Mutating a minibinder against an Alicyclobacillus thioredoxin family protein

A phenylalanine stands out on one helix of the target, a thioredoxin family protein from Alicyclobacillus. Its ring borders a patch rich in alanine and valine, with charged side chains around the rim.

Target sequence: MLEEVEDSELQERLWKTDGPLVVFFHTPLCGTCKVGRKMLTVALAALPEVPSVACNLNAMPHWAQDWQISSVPCLLVVERLKVVERVYAFESAGHLFRVLQPYCS

Starting binder sequence: SNEEQMEKFIEEFIKQLEEFEDEEEKEEFIYELFGDELTDEEFEKLLESYRNPSNEEEFREFLKEWLRR

Structure prediction before any mutation:
């Protein structure tokens, strides 16, 4: 389930999550982000053990510099506050499923 | 299991398709979800399977094969 969170909750989840956290960055005027969100929602339904959040990068722009996010949509997997997976080319829902499947369980 | 994960993927995909009222919107969603992974021939065959309810098993089998790629 891809819950939209504010920056303060993202920081709290980063602190509380011991394993991987999927972070989907988007902005309101990003048309390709809407398609990417649909792809990701389908992929994540298959992987319920993987915690995930959606974040509006315009509302938390410091992450663009901190995590070197160059465009949206951007899918990150973060473990122990470090980016371990970075995807800009979503390609398909199947691709996202294959990228995220190793982080399940 | 991998099979259970593929089944859950397929169920959510079908669920989202059913939320559209317009058949053109469903076909656009199918096209967008697969991206460039399908040839034109594969896409047309997938659409044919989707449009015919008696082909539901064929449609699901195609999705499983695609997920294994």
């Amino acid at each position: 389930m891809l819950e939209e969170v504010e920056d303060s909750e993202l920081q709290e989840r980063l602190w509380k999550t011991d394993g991987p956290l999927v972070v989907f960055f988007h902005t309101p005027l990003c048309g390709t982000c809407k398609v990417g969100r649909k792809m990701l929602t389908v992929a994540l339904a298959a992987l319920p053990e993987v915690p995930s959040v959606a974040c509006n990068l315009n509302a938390m722009p410091h992450w663009a510099q901190d995590w070197q996010i160059s465009s949206v949509p951007c899918l990150l997997v973060v473990e122990r506050l470090k980016v371990v997976e970075r995807v800009y080319a979503f390609e398909s829902a199947g691709h996202l499923f294959r990228v995220l499947q190793p982080y399940c369980s | 299991s991998n099979e259970e994960q593929m089944e859950k993927f397929i169920e959510e995909f079908i669920k989202q398709l059913e939320e559209f009222e317009d058949e053109e919107e469903k076909e656009e969603f199918i096209y967008e979800l697969f991206g460039d992974e399908l040839t034109d021939e594969e896409f047309e065959k997938l659409l044919e399977s989707y449009r015919n309810p008696s082909n539901e098993e064929e449609f699901r089998e195609f999705l499983k094969e695609w997920l294994r790629r």

All structures here are computed, so read every change in binding as a prediction and not a measurement.

The binder reaches this site with helices 1, 2 and 4 and the loop after helix 2. Each mutant is made from the running best, initially the starting design, and is compared with it. Mutations always refer to the binder.

1. F29D/L33S/L67Y changes two helix 2 residues, which touch target K38 and A93 respectively, and a helix 4 leucine lying against target F97. The mutant is expected to be a much weaker binder and is dropped. No reliable bound arrangement emerges, perhaps because polar groups replace so much nonpolar surface.

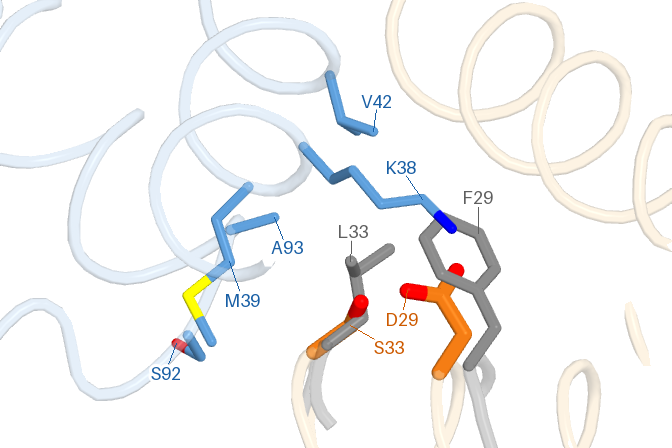
L33S and F29D, with old side chains in gray, new ones in orange, and target K38, M39, V42 and A93 in blue. Here and below, any dashes link polar atoms that lie close in one sampled model; a bond that most other predictions lack is treated as absent in the text.

2. In K8R/E12K/E37D, helix 1 gives up K8, which touches target A46, and E12, which lies over V42 and A45. The loop residue E37 hydrogen bonds to target S92 and forms a salt bridge with R98. Together the mutations are predicted to boost binding greatly, and this becomes the running best. R8 hydrogen bonds to the backbone of target A46, rests against P48 and pairs with E49, while K12 and D37 keep their predecessors' main contacts. Arginine's broad, hydrogen-donating tip plausibly helps, though its share is not isolated.

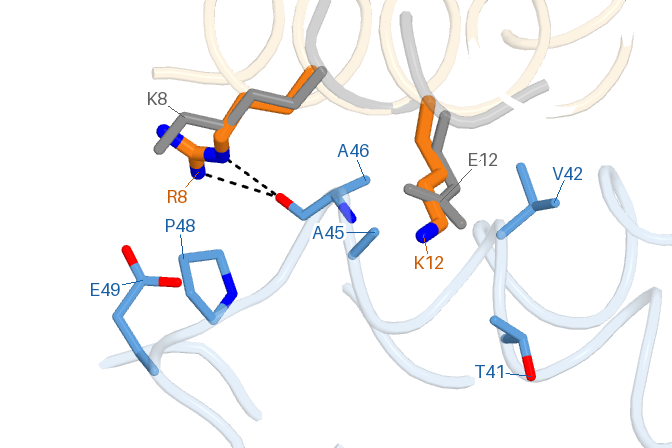
K8R and E12K beside target V42, A45, A46, P48 and E49.

3. M6R/F9L/L33V alters M6, next to target F97; F9, nestled among target V42, A43, A46, A93 and F97; and L33, now touching target K38, M39, V42 and A93. The set is predicted to diminish binding sharply. The binder cannot be placed with confidence, possibly because smaller side chains underfill the nonpolar patch while a charge arrives beside it.

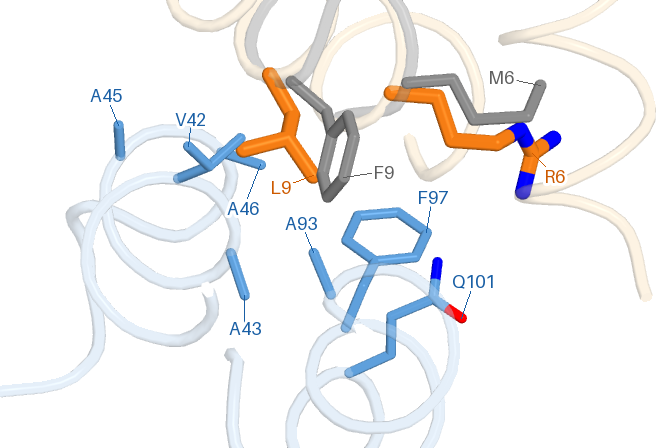
F9L and M6R laid onto the earlier design's pose, near target V42, A46, A93 and F97.

4. L33I acts alone on the helix 2 leucine that contacts target K38, M39, V42 and A93. This mutant is expected to be a stronger binder and is carried forward. I33 retains the packing and backbone hydrogen bond with target A93 but loses the other contacts, so the contacts do not explain the gain.

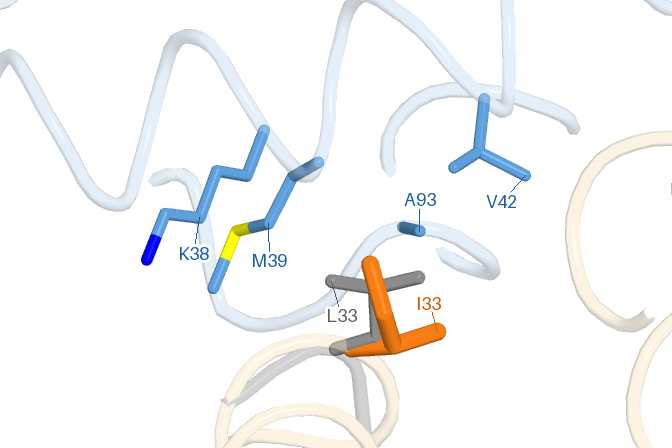
L33I with target K38, M39, V42 and A93.

5. Q5R/L67I/R69G replaces a helix 1 glutamine that lies against target L47 and F97 and hydrogen bonds to Q101. Binder L67 also meets F97, while R69 grazes target R98. A far weaker binder is expected. R5 reaches target E49 and C104 but gives up Q101, I67 stays on F97, and binder K12 leaves target V42. The losses may outweigh the new salt bridge, although they hardly explain so large a drop.

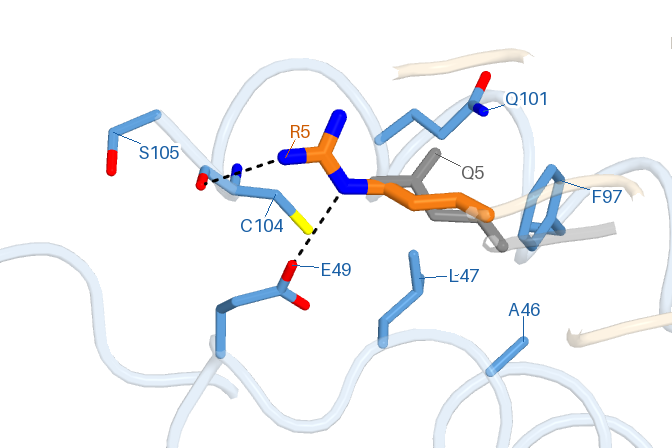
Q5R among target L47, E49, F97, Q101 and C104.

6. E32Q/D36P/L67H involves E32, which touches target V35 and pairs with K38; D36, whose backbone bonds to that of target E91; and L67, on target F97. These mutations are predicted to diminish binding severely, leaving no trustworthy model of the complex. Any could contribute: glutamine lacks the charge, proline restricts the loop backbone, and histidine is more polar than leucine.

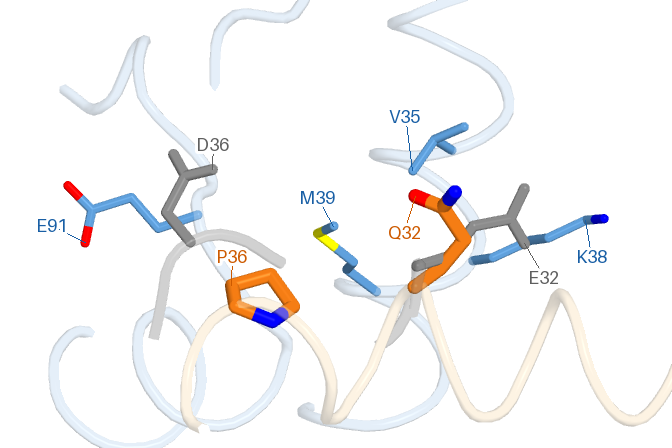
E32Q and D36P near target V35, K38, M39 and E91.

7. F9W enlarges the helix 1 ring seated among target V42, A43, A46, A93 and F97. The mutant is expected to be a much weaker binder, and its position on the target is uncertain. The likely reading is that this hollow accommodates a phenyl ring but not the bulkier indole.

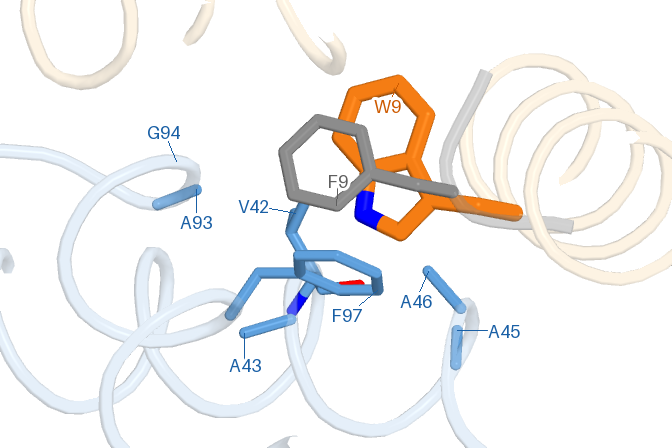
F9W surrounded by target V42, A43, A46, A93 and F97.

8. Q5Y/G35T/L67M changes the glutamine bonded to target Q101, a loop glycine skimming target M39, E91 and S92, and the leucine on target F97. The combination is predicted to diminish binding greatly. With no dependable complex to inspect, possible causes include a lost glutamine hydrogen bond and a loop that needs glycine's flexibility.

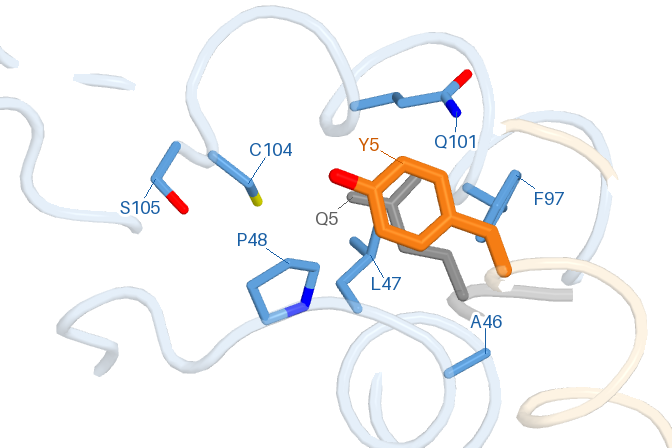
Q5Y beside target L47, P48, F97 and Q101.

9. W66Y swaps the helix 4 aromatic that covers target A93 and G94 and makes a backbone hydrogen bond to R98. Predicted binding is essentially unchanged, so the running best keeps W66. Y66 preserves the G94 and R98 contacts and hydrogen bonds to target S92 and the G94 backbone. Those gains may offset losses such as the backbone bond between binder D36 and target E91.

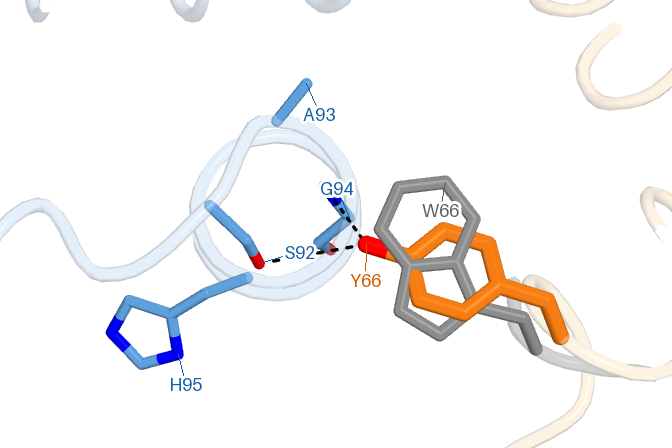
W66Y with target S92, A93, G94 and H95.

10. L67Q puts an amide in place of the helix 4 leucine resting on target F97. This alone is predicted to diminish binding steeply, and no convincing bound structure results. The target's ring probably needs a nonpolar neighbor here, since burying an amide costs it hydrogen bonds to water.

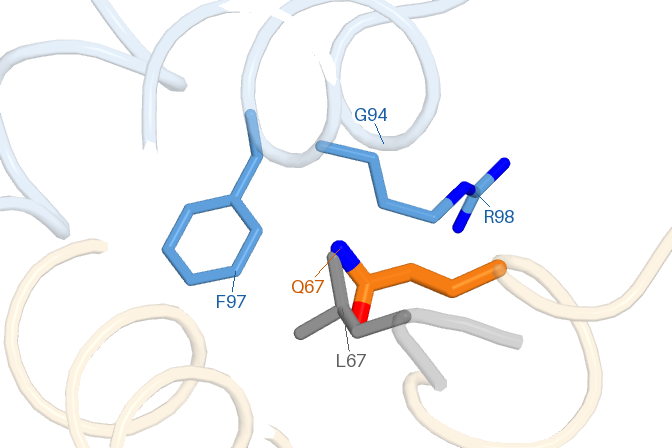
L67Q near target G94, F97 and R98.

11. R8E/E32N/I33A alters the binder's salt bridge partners for target E49 and K38, along with the isoleucine against target A93. The result is expected to be a far weaker binder, with no well-defined placement. E8 may repel target E49, N32 cannot form a salt bridge, and A33 offers little surface for packing.

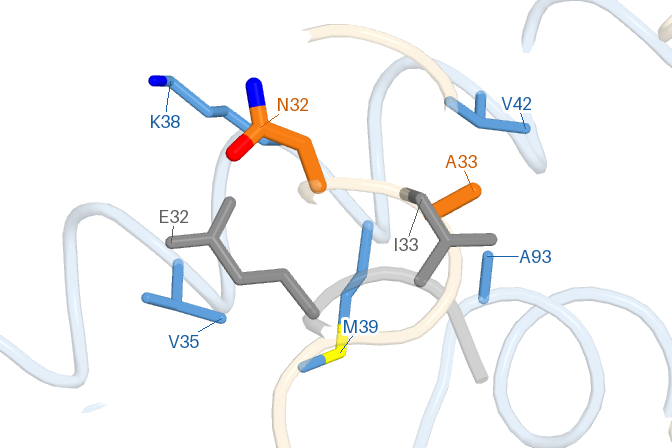
I33A and E32N beside target V35, K38, V42 and A93.

12. Q5V shortens the side chain that spans target L47 and F97 and bonds to Q101. The mutation is predicted to diminish binding substantially. V5 touches only F97, while binder R8 loses its packing against target A46 and P48, and binder F9 leaves target A43. Glutamine's reach and polar tip thus seem to help seat this stretch of helix 1.

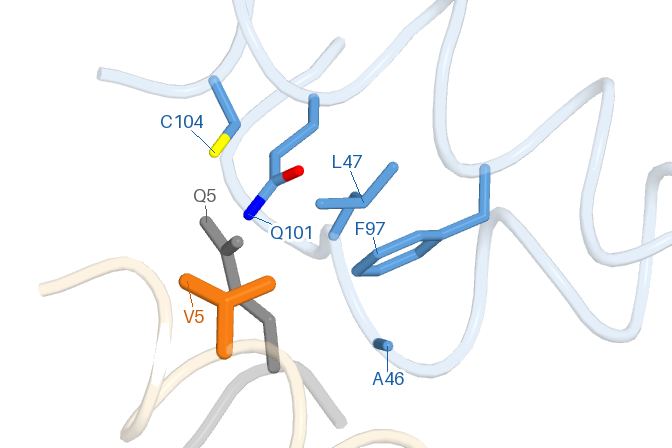
Q5V with target A46, L47, F97 and Q101.

13. R8N/K12P/I33V replaces the arginine at target A46, P48 and E49, the lysine over target V42 and A45, and the isoleucine on target A93. A much weaker binder is expected, and the complex is too uncertain to interpret. Proline probably disrupts helix 1, and the other two side chains lose reach.

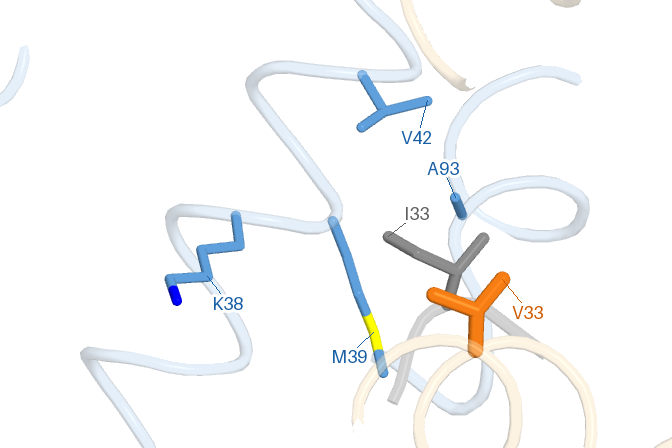
I33V near target K38, M39, V42 and A93.

14. Q5K/F34W/L67Q changes both Q5 and L67, which flank target F97, plus a helix 2 residue that brushes target E91 and S92. The trio is predicted to diminish binding heavily, with no clear docking arrangement. L67Q does comparable harm alone, so little can be inferred about the other mutations.

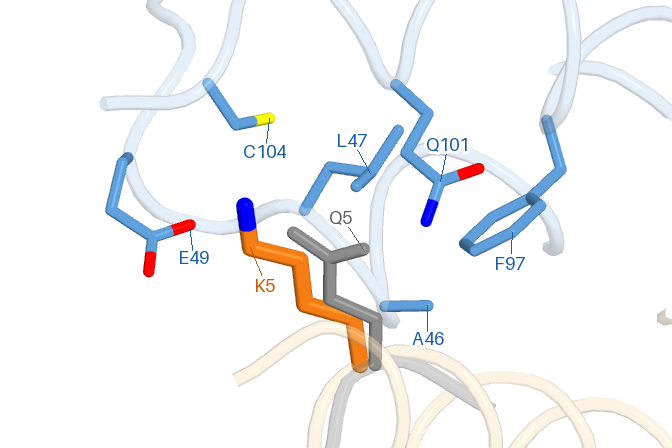
Q5K among target L47, E49, F97 and Q101.

15. R8F/D36E/R69H exchanges the arginine bonded to target A46 and E49, the loop aspartate beside target E91, and the terminal residue near target R98. This mutant is expected to be a far weaker binder. Its contacts cannot be assigned reliably, but phenylalanine cannot reproduce the polar bonds of R8, which may matter.

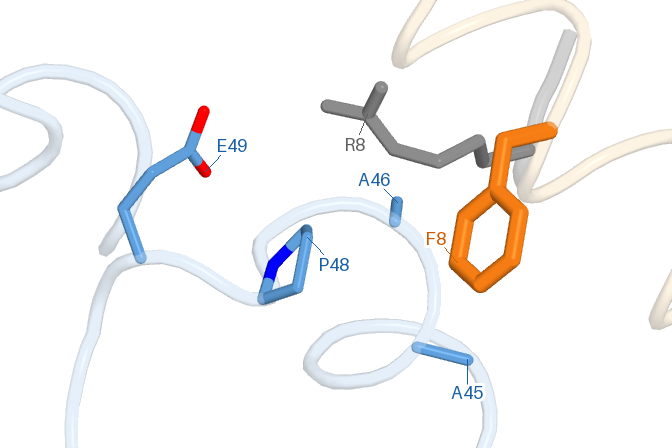
R8F laid onto the earlier design's pose, with target A45, A46, P48 and E49.

16. Q16M/E27K/F43Y alters a helix 1 glutamine that only just reaches target T41 and V42, and residues in helices 2 and 3 without lasting target contact. The mutations are predicted to boost binding, and all three join the running best. M16 now settles against T41 and V42, plausibly extending the nonpolar interface. K27 and Y43 remain off the target, though they could contribute indirectly.

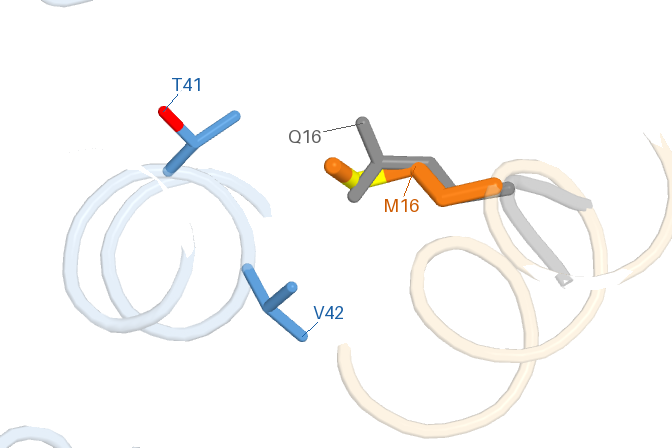
Q16M beside target T41 and V42.

17. Q5H/F9W/D37K changes the partner of target Q101, the ring in the nonpolar hollow, and the aspartate that engages target S92 and R98 close to E91. A much weaker binder is expected, and no credible complex emerges. F9W could suffice, judging by mutant 7, and K37 would also face the like charge of target R98.

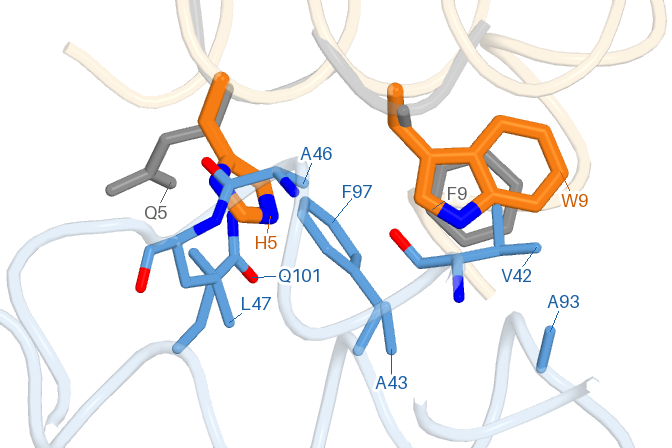
F9W and Q5H laid onto the earlier design's pose, near target V42, A46, F97 and Q101.

18. N2L/D36N/W66Y replaces a helix 1 asparagine bonded to target Q101, the aspartate whose backbone meets target E91, and the tryptophan over target A93 and G94. Binding is predicted to hold roughly steady, and the mutant is not kept. L2 leans on target F97, N36 loses the E91 bond, and Y66 bonds to the G94 backbone, suggesting an even trade.

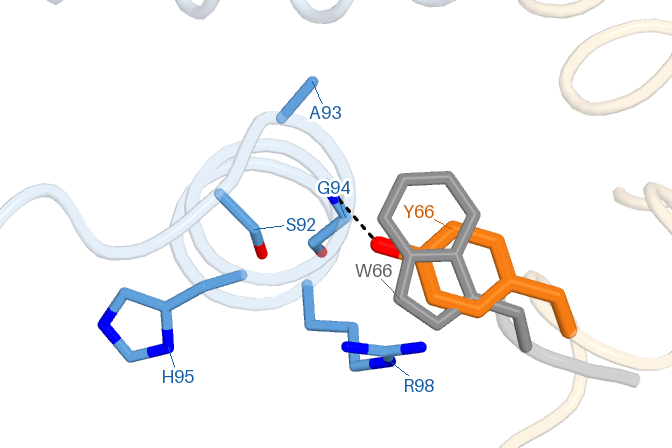
W66Y with target S92, A93, G94, H95 and R98.

19. L47F mutates the binder's own L47, a helix 3 residue with no persistent target contact. The mutant is expected to bind about equally well, so the running best stands. F47 also stays off the target, which probably explains the lack of effect.

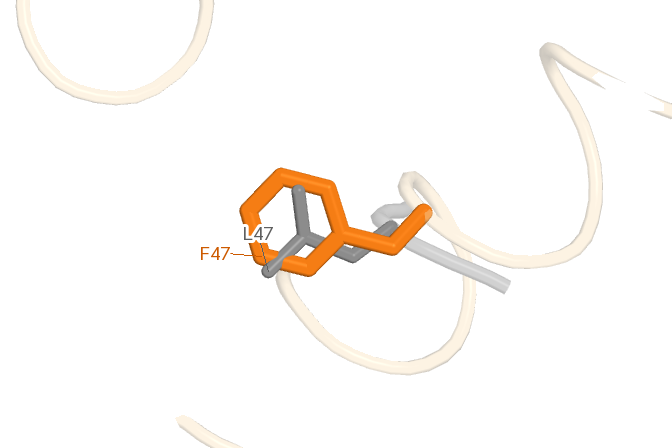
Binder mutation L47F, with no target residue close enough to draw.

The overall best is mutant 16, which carries K8R/E12K/Q16M/E27K/L33I/E37D/F43Y. It is expected to be a much stronger binder than the starting design, and its interface is modeled with confidence.

Final binder sequence: SNEEQMERFIEKFIKMLEEFEDEEEKKEFIYEIFGDDLTDEEYEKLLESYRNPSNEEEFREFLKEWLRR

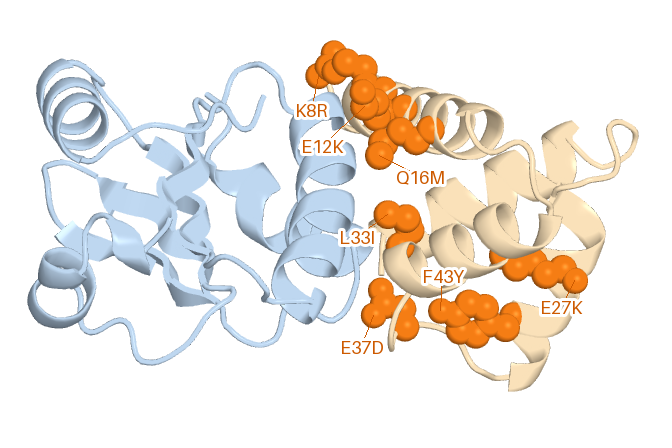
The final complex, with the target in pale blue, the binder in pale orange, and side chains that differ from the start as orange spheres.

For this target, the predictions favor a closely fitted nonpolar center. That means phenylalanine at binder position 9 between target V42, A46 and F97, leucine at 67 against F97, and isoleucine at 33 beside target A93. Methionine at 16 appears to extend this surface, while position 66 accepts tryptophan or tyrosine over target G94.

At the rim, they favor glutamine at binder position 5, reaching target Q101. The best design also has arginine at 8 on the backbone of target A46, lysine at 12 across V42 and A45, and acidic residues at 32 and 37 facing target K38 and R98, although these positions change only in combination. The salt bridge from binder R8 to target E49 is absent from the final model, so the backbone bond looks the more consistent feature.

The clearest things to avoid, each predicted to be very costly alone, are a bulkier ring at 9, a polar amide at 67 and a short, branched side chain at 5. Combined mutants also caution against proline at the interface and against reversing the charges at 8 and 37.